Scientist: Which surface does this 91-residue minibinder cover on its target, a bacterial DUF1653 domain-containing protein?

The target is: MKINNELFLWGQYKHYKGHSCVVIGEAMHSETLEELVIYTHDGKLWCRPKKMFLENIEIDGKIIPRFQFIETKNHMPKGKANENLL

The starting binder is: SNYSDYNKQALNIVDVTYKGETYTFLVAVRYARDANGKIEGAFMVADINKGEPVKSSEAESDLDRRLVEAAVAGDEDEVADLVIEILDEQQ

Folding the sequences together gives this model.
């Protein structure tokens, strides 16, 4: 189940272009004060604004999520997103 | 269990060759120490090129606990070896 601002700790997500990632946590950008999502991509850890991670986008006249949560039966930890990840 | 009780974190990124293929894995651990100093925690192993979790759970088995301890210690060679054992377990 998605928790705290619709992110799931260690949850797998599918980007609209087809690649997959895992959300590692959240952080606060020290200069802009934006909430950031920390996630895996292309062998590294990346971040982006949480609003952008959770937004819907328009592709070919359809509104789809930028990142779609993928529920898996056996690999999803249970947790609350109110934990600090530093 | 509720992972919010594990207020400490360890992250290790290791490169592994397994059955002729190379991988970059993230081992993420959330943990706390009890009154005797024993580590209690949960972990996830994920392929971070593919963005795919391999395993995540409370650290219950002996293998799980050894992985968590190695990850907390930052012993990357041991983490890599134990990830290989996890991969064998998942086959």
């Amino acid at each position: 189940m998605k928790i705290n601002n619709e992110l799931f700790l260690w949850g797998q997500y599918k980007h609209y272009k087809g690649h997959s990632c895992v959300v590692i946590g959240e952080a606060m950008h020290s200069e802009t004060l934006e909430e950031l999502v920390i996630y895996t991509h292309d062998g590294k850890l990346w971040c982006r604004p949480k609003k952008m991670f959770l937004e819907n986008i328009e592709i070919d006249g359809k509104i789809i999520p930028r990142f779609q949560f993928i529920e898996t039966k056996n690999h999803m930890p249970k947790g609350k997103a109110n934990e600090n990840l530093l | 269990s509720n992972y919010s009780d594990y207020n400490k974190q360890a992250l290790n990124i290791v490169d592994v060759t397994y059955k002729g293929e190379t991988y970059t894995f993230l081992v993420a651990v959330r943990y706390a120490r009890d009154a005797n100093g024993k580590i209690e925690g949960a972990f996830m192993v994920a392929d971070i090129n593919k963005g795919e979790p391999v395993k995540s759970s409370e650290a219950e088995s002996d293998l799980d606990r050894r992985l968590v301890e190695a990850a907390v210690a930052g012993d990357e060679d041991e983490v890599a070896d134990l990830v290989i054992e996890i991969l064998d377990e998942q086959q």

Colleague: It covers strands bearing the target's Trp10, Gln12, Val22, Ile24 and Thr40, plus loops around Gly43 and His75. The binder's Ala28, Arg30, Ala42 and Met44 gather around target Trp10. Every structure and outcome here comes from computation, not measurement.

Scientist: Would you expect P53V/S56R to loosen the binder's hold?

Colleague: No, the predicted hold tightens, so this design becomes the reference, which subsequent edits build on and are compared with. Both positions lie in the binder's fourth strand. Pro53 rests against target Gln12, whereas Val53 hydrogen-bonds to it through the backbone and packs against target Val22. Valine has the backbone NH that proline lacks, which may help. Arg56 keeps serine's bond to the target's His75 backbone, adds bonds to Thr72 and the Trp10 backbone, and lies against Trp10 and Met76. Either edit could carry the gain.

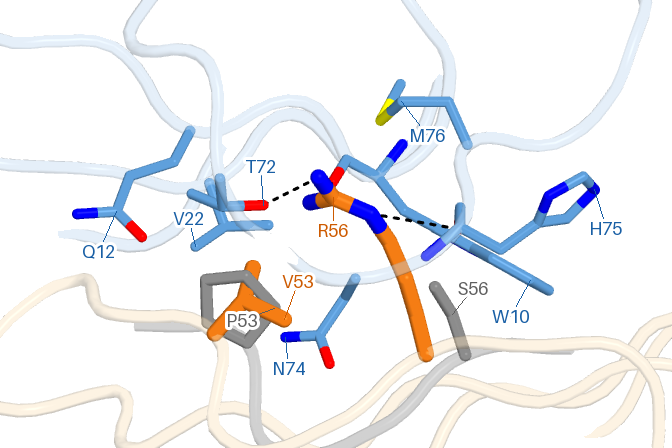
P53V/S56R, with old side chains gray and new ones orange, amid target Trp10, Gln12, Val22, Thr72 and His75 in blue. Dashes in these pictures mark polar contacts in a single prediction; some don't hold up in repeat predictions, and the text doesn't count them.

Scientist: Tell me whether K8Q/I48N/Q90L gains or loses affinity.

Colleague: It gains predicted affinity and becomes the reference. In a binder loop, Asn48 replaces isoleucine's packing against target Thr40 with a hydrogen bond and keeps the backbone bond to target Gly43. Leu90, in the binder's second helix, meets target Asn74 and Met76, where glutamine has no lasting contact. Position 8, in the first strand, has no steady partner either way. The credit cannot be divided.

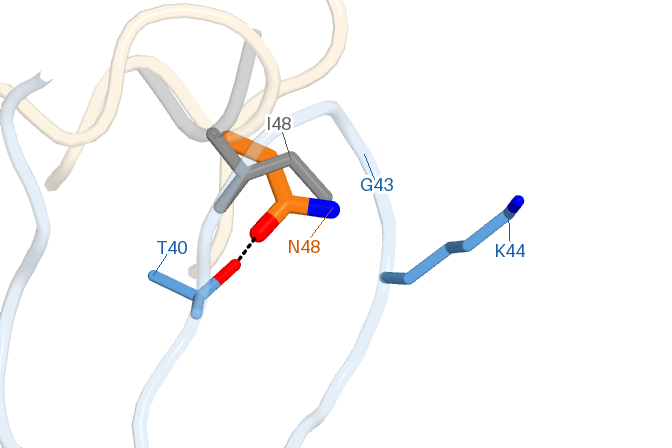
I48N beside target Thr40, Gly43 and Lys44, with the old binder overlaid on the new pose.

Scientist: Is K55A expected to keep, gain or lose binding?

Colleague: It is expected to lose binding. The binder's fourth-strand Lys55 lies against target Asn74, while alanine only grazes target His75. The binder shifts: its Leu11 gains target Ile24, but its Tyr18, Tyr23 and Phe25 lose their contacts with target Met76 or Pro77. The long side chain may help seat that target loop.

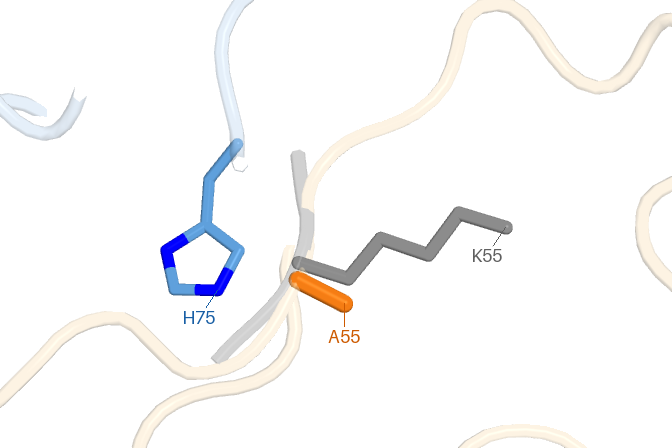
K55A near target His75, with the old binder overlaid on the new pose.

Scientist: How would you describe the impact of L26K/A28V/V54M?

Colleague: Strongly negative, by prediction. In the reference, the binder's second-strand Leu26 covers target Ile24 and Thr40, its Ala28 meets target Trp10, and its fourth-strand Val54 contacts target His75 and Pro77. The variant cannot be placed reliably. A charge against a nonpolar patch or crowding at the tryptophan could be responsible, but neither is isolated.

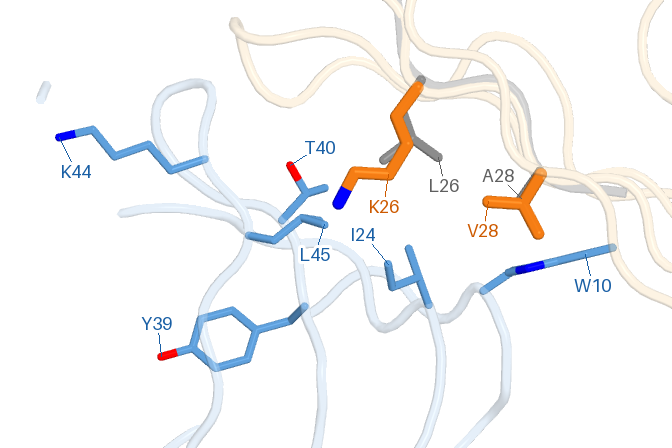
L26K/A28V laid onto the reference pose near target Trp10, Ile24 and Thr40.

Scientist: Is the interaction likely to be reinforced by Y3R/E21T/R30A?

Colleague: No, it is predicted to be badly undermined. The binder's loop residue Tyr3 packs against target Trp10, whereas arginine merely brushes target Lys80. In the second strand, Thr21 loses glutamate's faint touch on that lysine, and Ala30 keeps target Trp10 but loses Leu9. The binder also shifts, shedding contacts with target Met76 and Pro77. Thinner cover around the tryptophan is one plausible cause.

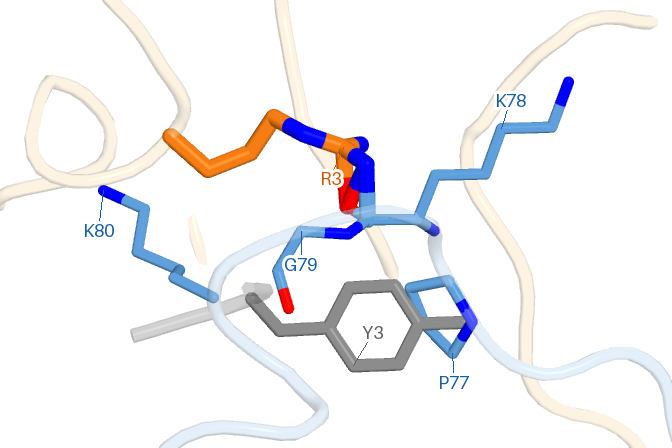
Y3R near target Pro77 through Lys80, with the old binder overlaid on the new pose.

Scientist: Would you expect E52H to loosen the hold?

Colleague: Yes, the modelled hold loosens. Glutamate and histidine at this fourth-strand position both lie against target Gln12. The edit removes a negative charge, but the contacts do not explain the loss.

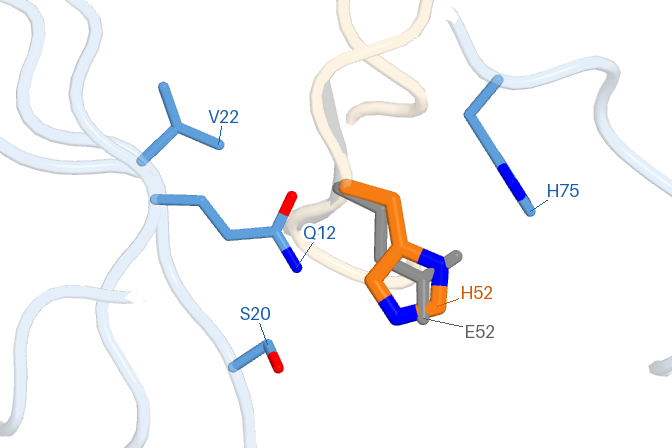
E52H with target Gln12, Ser20, Val22 and His75.

Scientist: Does F25I/N48D/V53E gain or lose affinity?

Colleague: It loses a great deal of predicted affinity, and no dependable pose emerges. In the reference, the binder's second-strand Phe25 meets target Pro77, its Asn48 bonds to target Thr40, and its Val53 covers target Val22. Two new carboxylates could be costly to shield from water, although the lost aromatic ring may matter too.

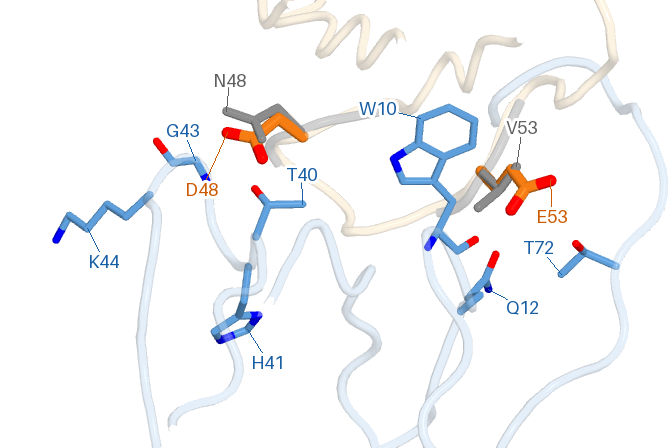
N48D/V53E laid onto the reference pose near target Trp10, Gln12, Thr40 and Gly43.

Scientist: Should L26Y keep, gain or lose binding?

Colleague: It is expected to lose heavily. Tyrosine keeps leucine's contacts with target Ile24 and Thr40 and adds Leu45. Elsewhere the binder gains packing against target Ile24 and Val22, while its Lys50 loses a bond to the target's Lys78 backbone. The added contacts bring no net benefit; perhaps a bulky ring with a polar tip fits this patch poorly.

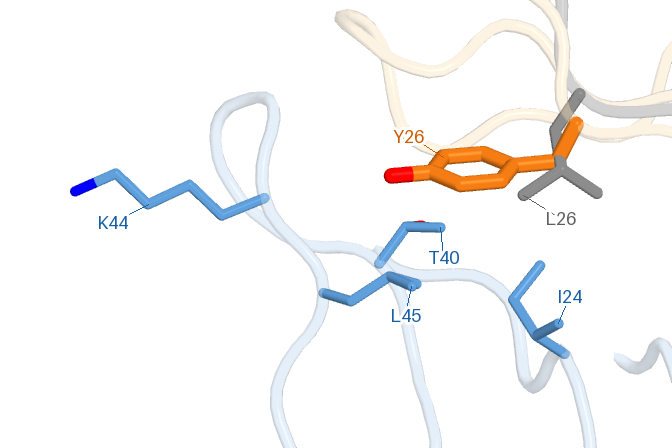
L26Y among target Ile24, Thr40, Lys44 and Leu45.

Scientist: What impact does R56Y have on binding?

Colleague: A strongly negative one, as computed. Tyrosine retains the backbone bond to target Asn74 but loses arginine's packing against target Trp10 and its bonds to Thr72 and the Trp10 backbone. The binder's Asn48 also lets go of target Thr40. A rigid ring presumably cannot reproduce arginine's flexible reach and multiple hydrogen-bond donors.

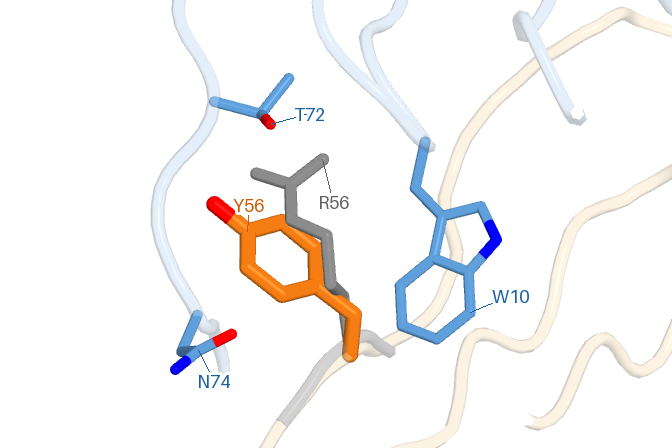
R56Y beside target Trp10, Thr72 and Asn74, with the old binder overlaid on the new pose.

Scientist: Is L11G/V53I likely to reinforce the interaction?

Colleague: No, the predicted interaction is far weaker, with no trustworthy placement. In the reference, the binder's first-strand Leu11 only skims target Ile24 and Leu45, while its Val53 sits against target Val22. Glycine might destabilize the strand, or isoleucine might crowd the interface; this design cannot separate the two.

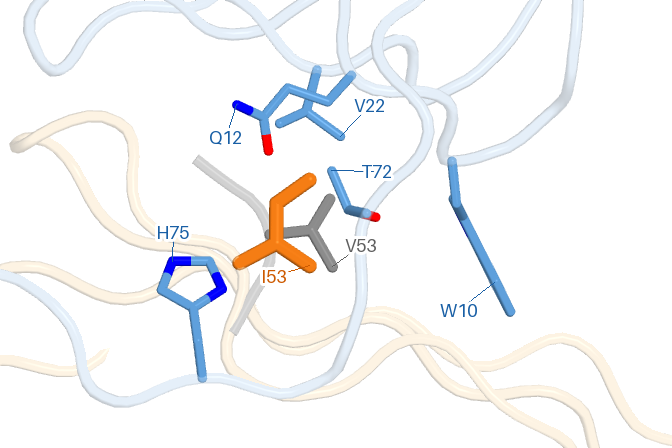
V53I laid onto the reference pose near target Gln12, Val22 and His75.

Scientist: Would you expect V29I/D47I/N49K to loosen the hold?

Colleague: Yes, severely, according to the prediction, which leaves the pose unresolved. Beforehand, the binder's second-strand Val29 and third-strand Asp47 just graze target Trp10 and Pro77, respectively, and its loop residue Asn49 shares a backbone bond with target Asp42. Altered charge or shape around that binder loop could matter, but these contacts identify no cause.

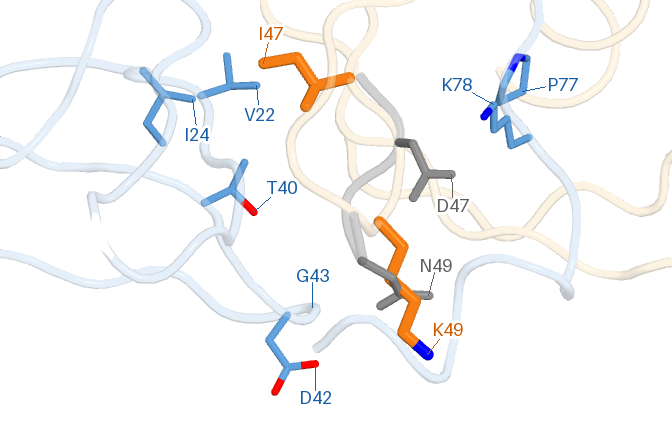
D47I/N49K laid onto the reference pose near target Asp42, Gly43 and Pro77.

Scientist: Tell me whether R56L gains or loses affinity.

Colleague: It loses predicted affinity. Leucine still lies against target Trp10, but the bonds to target Trp10, Thr72 and Asn74 disappear, while the binder's Asn48 adds one to the target's Gly43 backbone. Together with the tyrosine result, this suggests that position 56 benefits from both packing and hydrogen bonding, and leucine supplies only the packing.

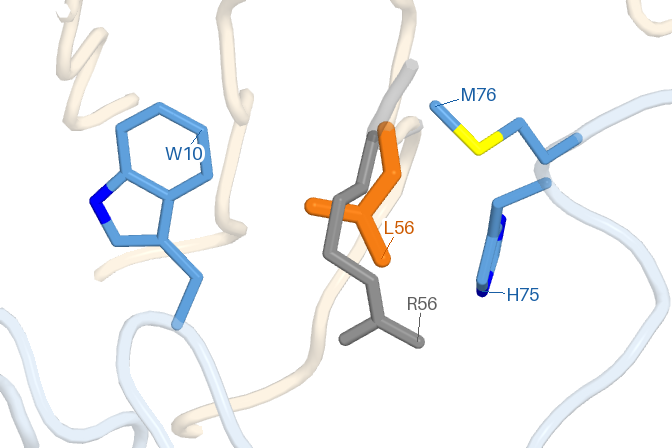
R56L beside target Trp10, His75 and Met76, with the old binder overlaid on the new pose.

Scientist: Is V29A expected to keep, gain or lose binding?

Colleague: A loss is expected. Both side chains hardly reach target Trp10, yet the binder's Asn48 loses its bond to target Thr40. Valine favors strands more than alanine does, so the effect may be indirect, through the binder's own sheet.

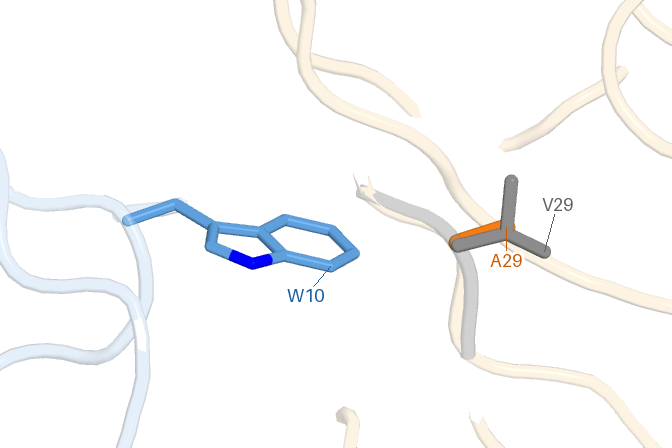
V29A near target Trp10, with the old binder overlaid on the new pose.

Scientist: How would you describe the impact of D47A/N48V/V53I?

Colleague: Very negative in the prediction, and the new contacts are uncertain. Valine at binder position 48 cannot make asparagine's side-chain bond to target Thr40, Ala47 removes a charge near target Pro77, and Ile53 adds bulk where valine meets target Val22. Both designs containing V53I fare badly, but neither tests it alone.

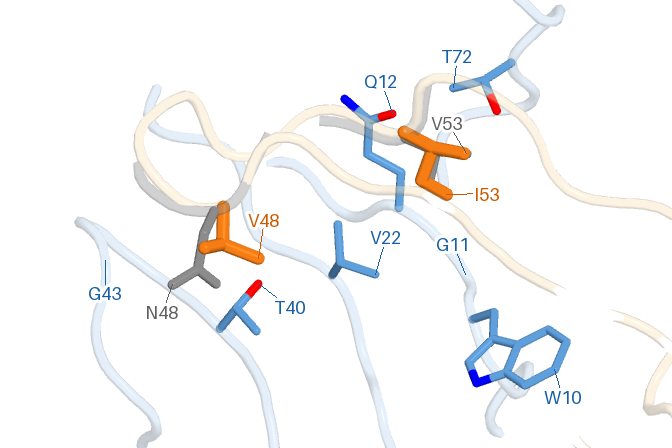
N48V/V53I with target Gln12, Val22, Thr40 and Gly43.

Scientist: Is the interaction likely to be reinforced by N48Q/G51T?

Colleague: No, the computed interaction weakens sharply, without a convincing pose. The binder's fourth-strand Gly51 bonds through its backbone to target Ser20 and Cys21, a close approach that threonine might obstruct. Glutamine also moves the amide at position 48 one carbon farther out, possibly spoiling its bond to target Thr40.

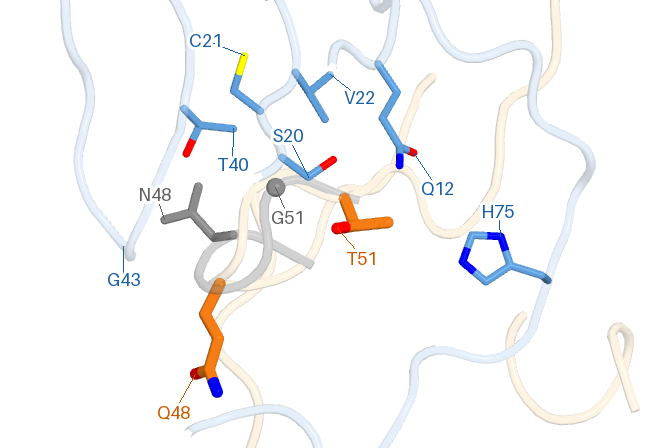
N48Q/G51T laid onto the reference pose near target Ser20, Cys21, Thr40 and Gly43.

Scientist: Would you expect N48M to loosen the hold?

Colleague: No, the predicted hold tightens, making this the reference. Methionine gives up the hydrogen bond to target Thr40 but packs along Thr40, Gly43, Lys44 and Leu45, with backbone bonds to Asp42 and Gly43. The binder shifts: its Ala46 gains target Val22 and its Asn49 bonds to the target's Gly43 backbone, while its Tyr18, Tyr23 and Phe25 lose their contacts with target Met76 or Pro77. A long, flexible, nonpolar side chain seems to fit here well enough to outweigh those losses.

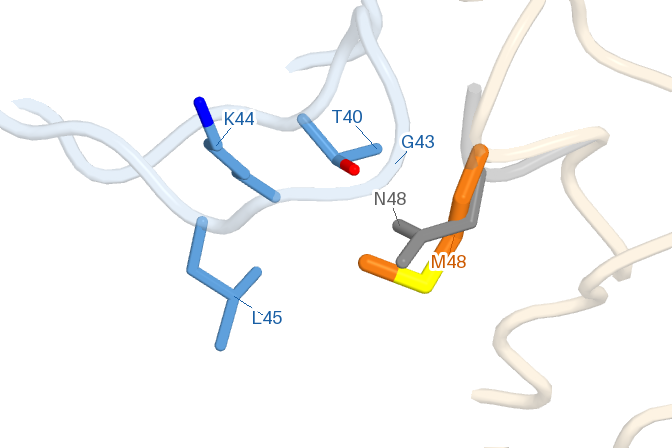
N48M beside target Thr40, Gly43, Lys44 and Leu45, with the old binder overlaid on the new pose.

Scientist: Which design is best overall?

Colleague: That one, which carries K8Q/I48M/P53V/S56R/Q90L relative to the start. It is predicted to bind far better than the starting binder, with a confidently modelled interface.

Its sequence is: SNYSDYNQQALNIVDVTYKGETYTFLVAVRYARDANGKIEGAFMVADMNKGEVVKRSEAESDLDRRLVEAAVAGDEDEVADLVIEILDELQ

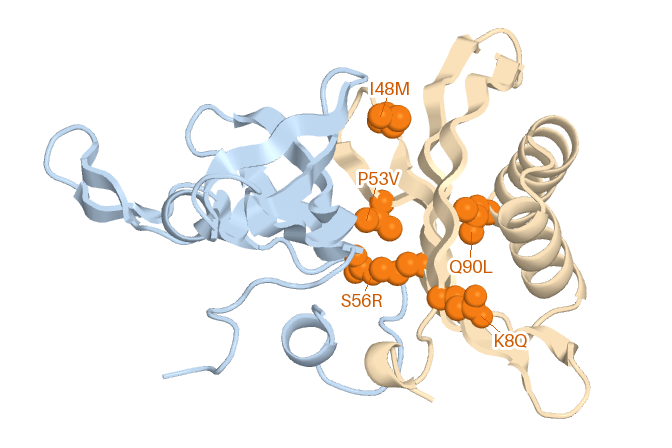
The whole final complex, with the target pale blue, the binder pale orange and side chains that differ from the start as orange spheres.

Scientist: So what does this target want from a binder?

Colleague: The predictions favor surrounding target Trp10 with the binder's Tyr3, Arg30, Met44 and small Ala28 and Ala42. At binder position 56 they favor arginine, which both packs and donates hydrogen bonds; at 48, flexible, nonpolar methionine; and at 26, leucine over tyrosine against target Ile24. The binder's Gly51 and Val53 supply backbone bonds, though support for those side chains comes only from combined edits.

They also favor keeping the binder's Val29, Glu52 and Lys55, despite their modest contacts. They argue against a ring or a purely nonpolar side chain at 56 and, more tentatively, against new charges facing target Val22 and Ile24 or extra bulk at binder positions 28, 51 and 53.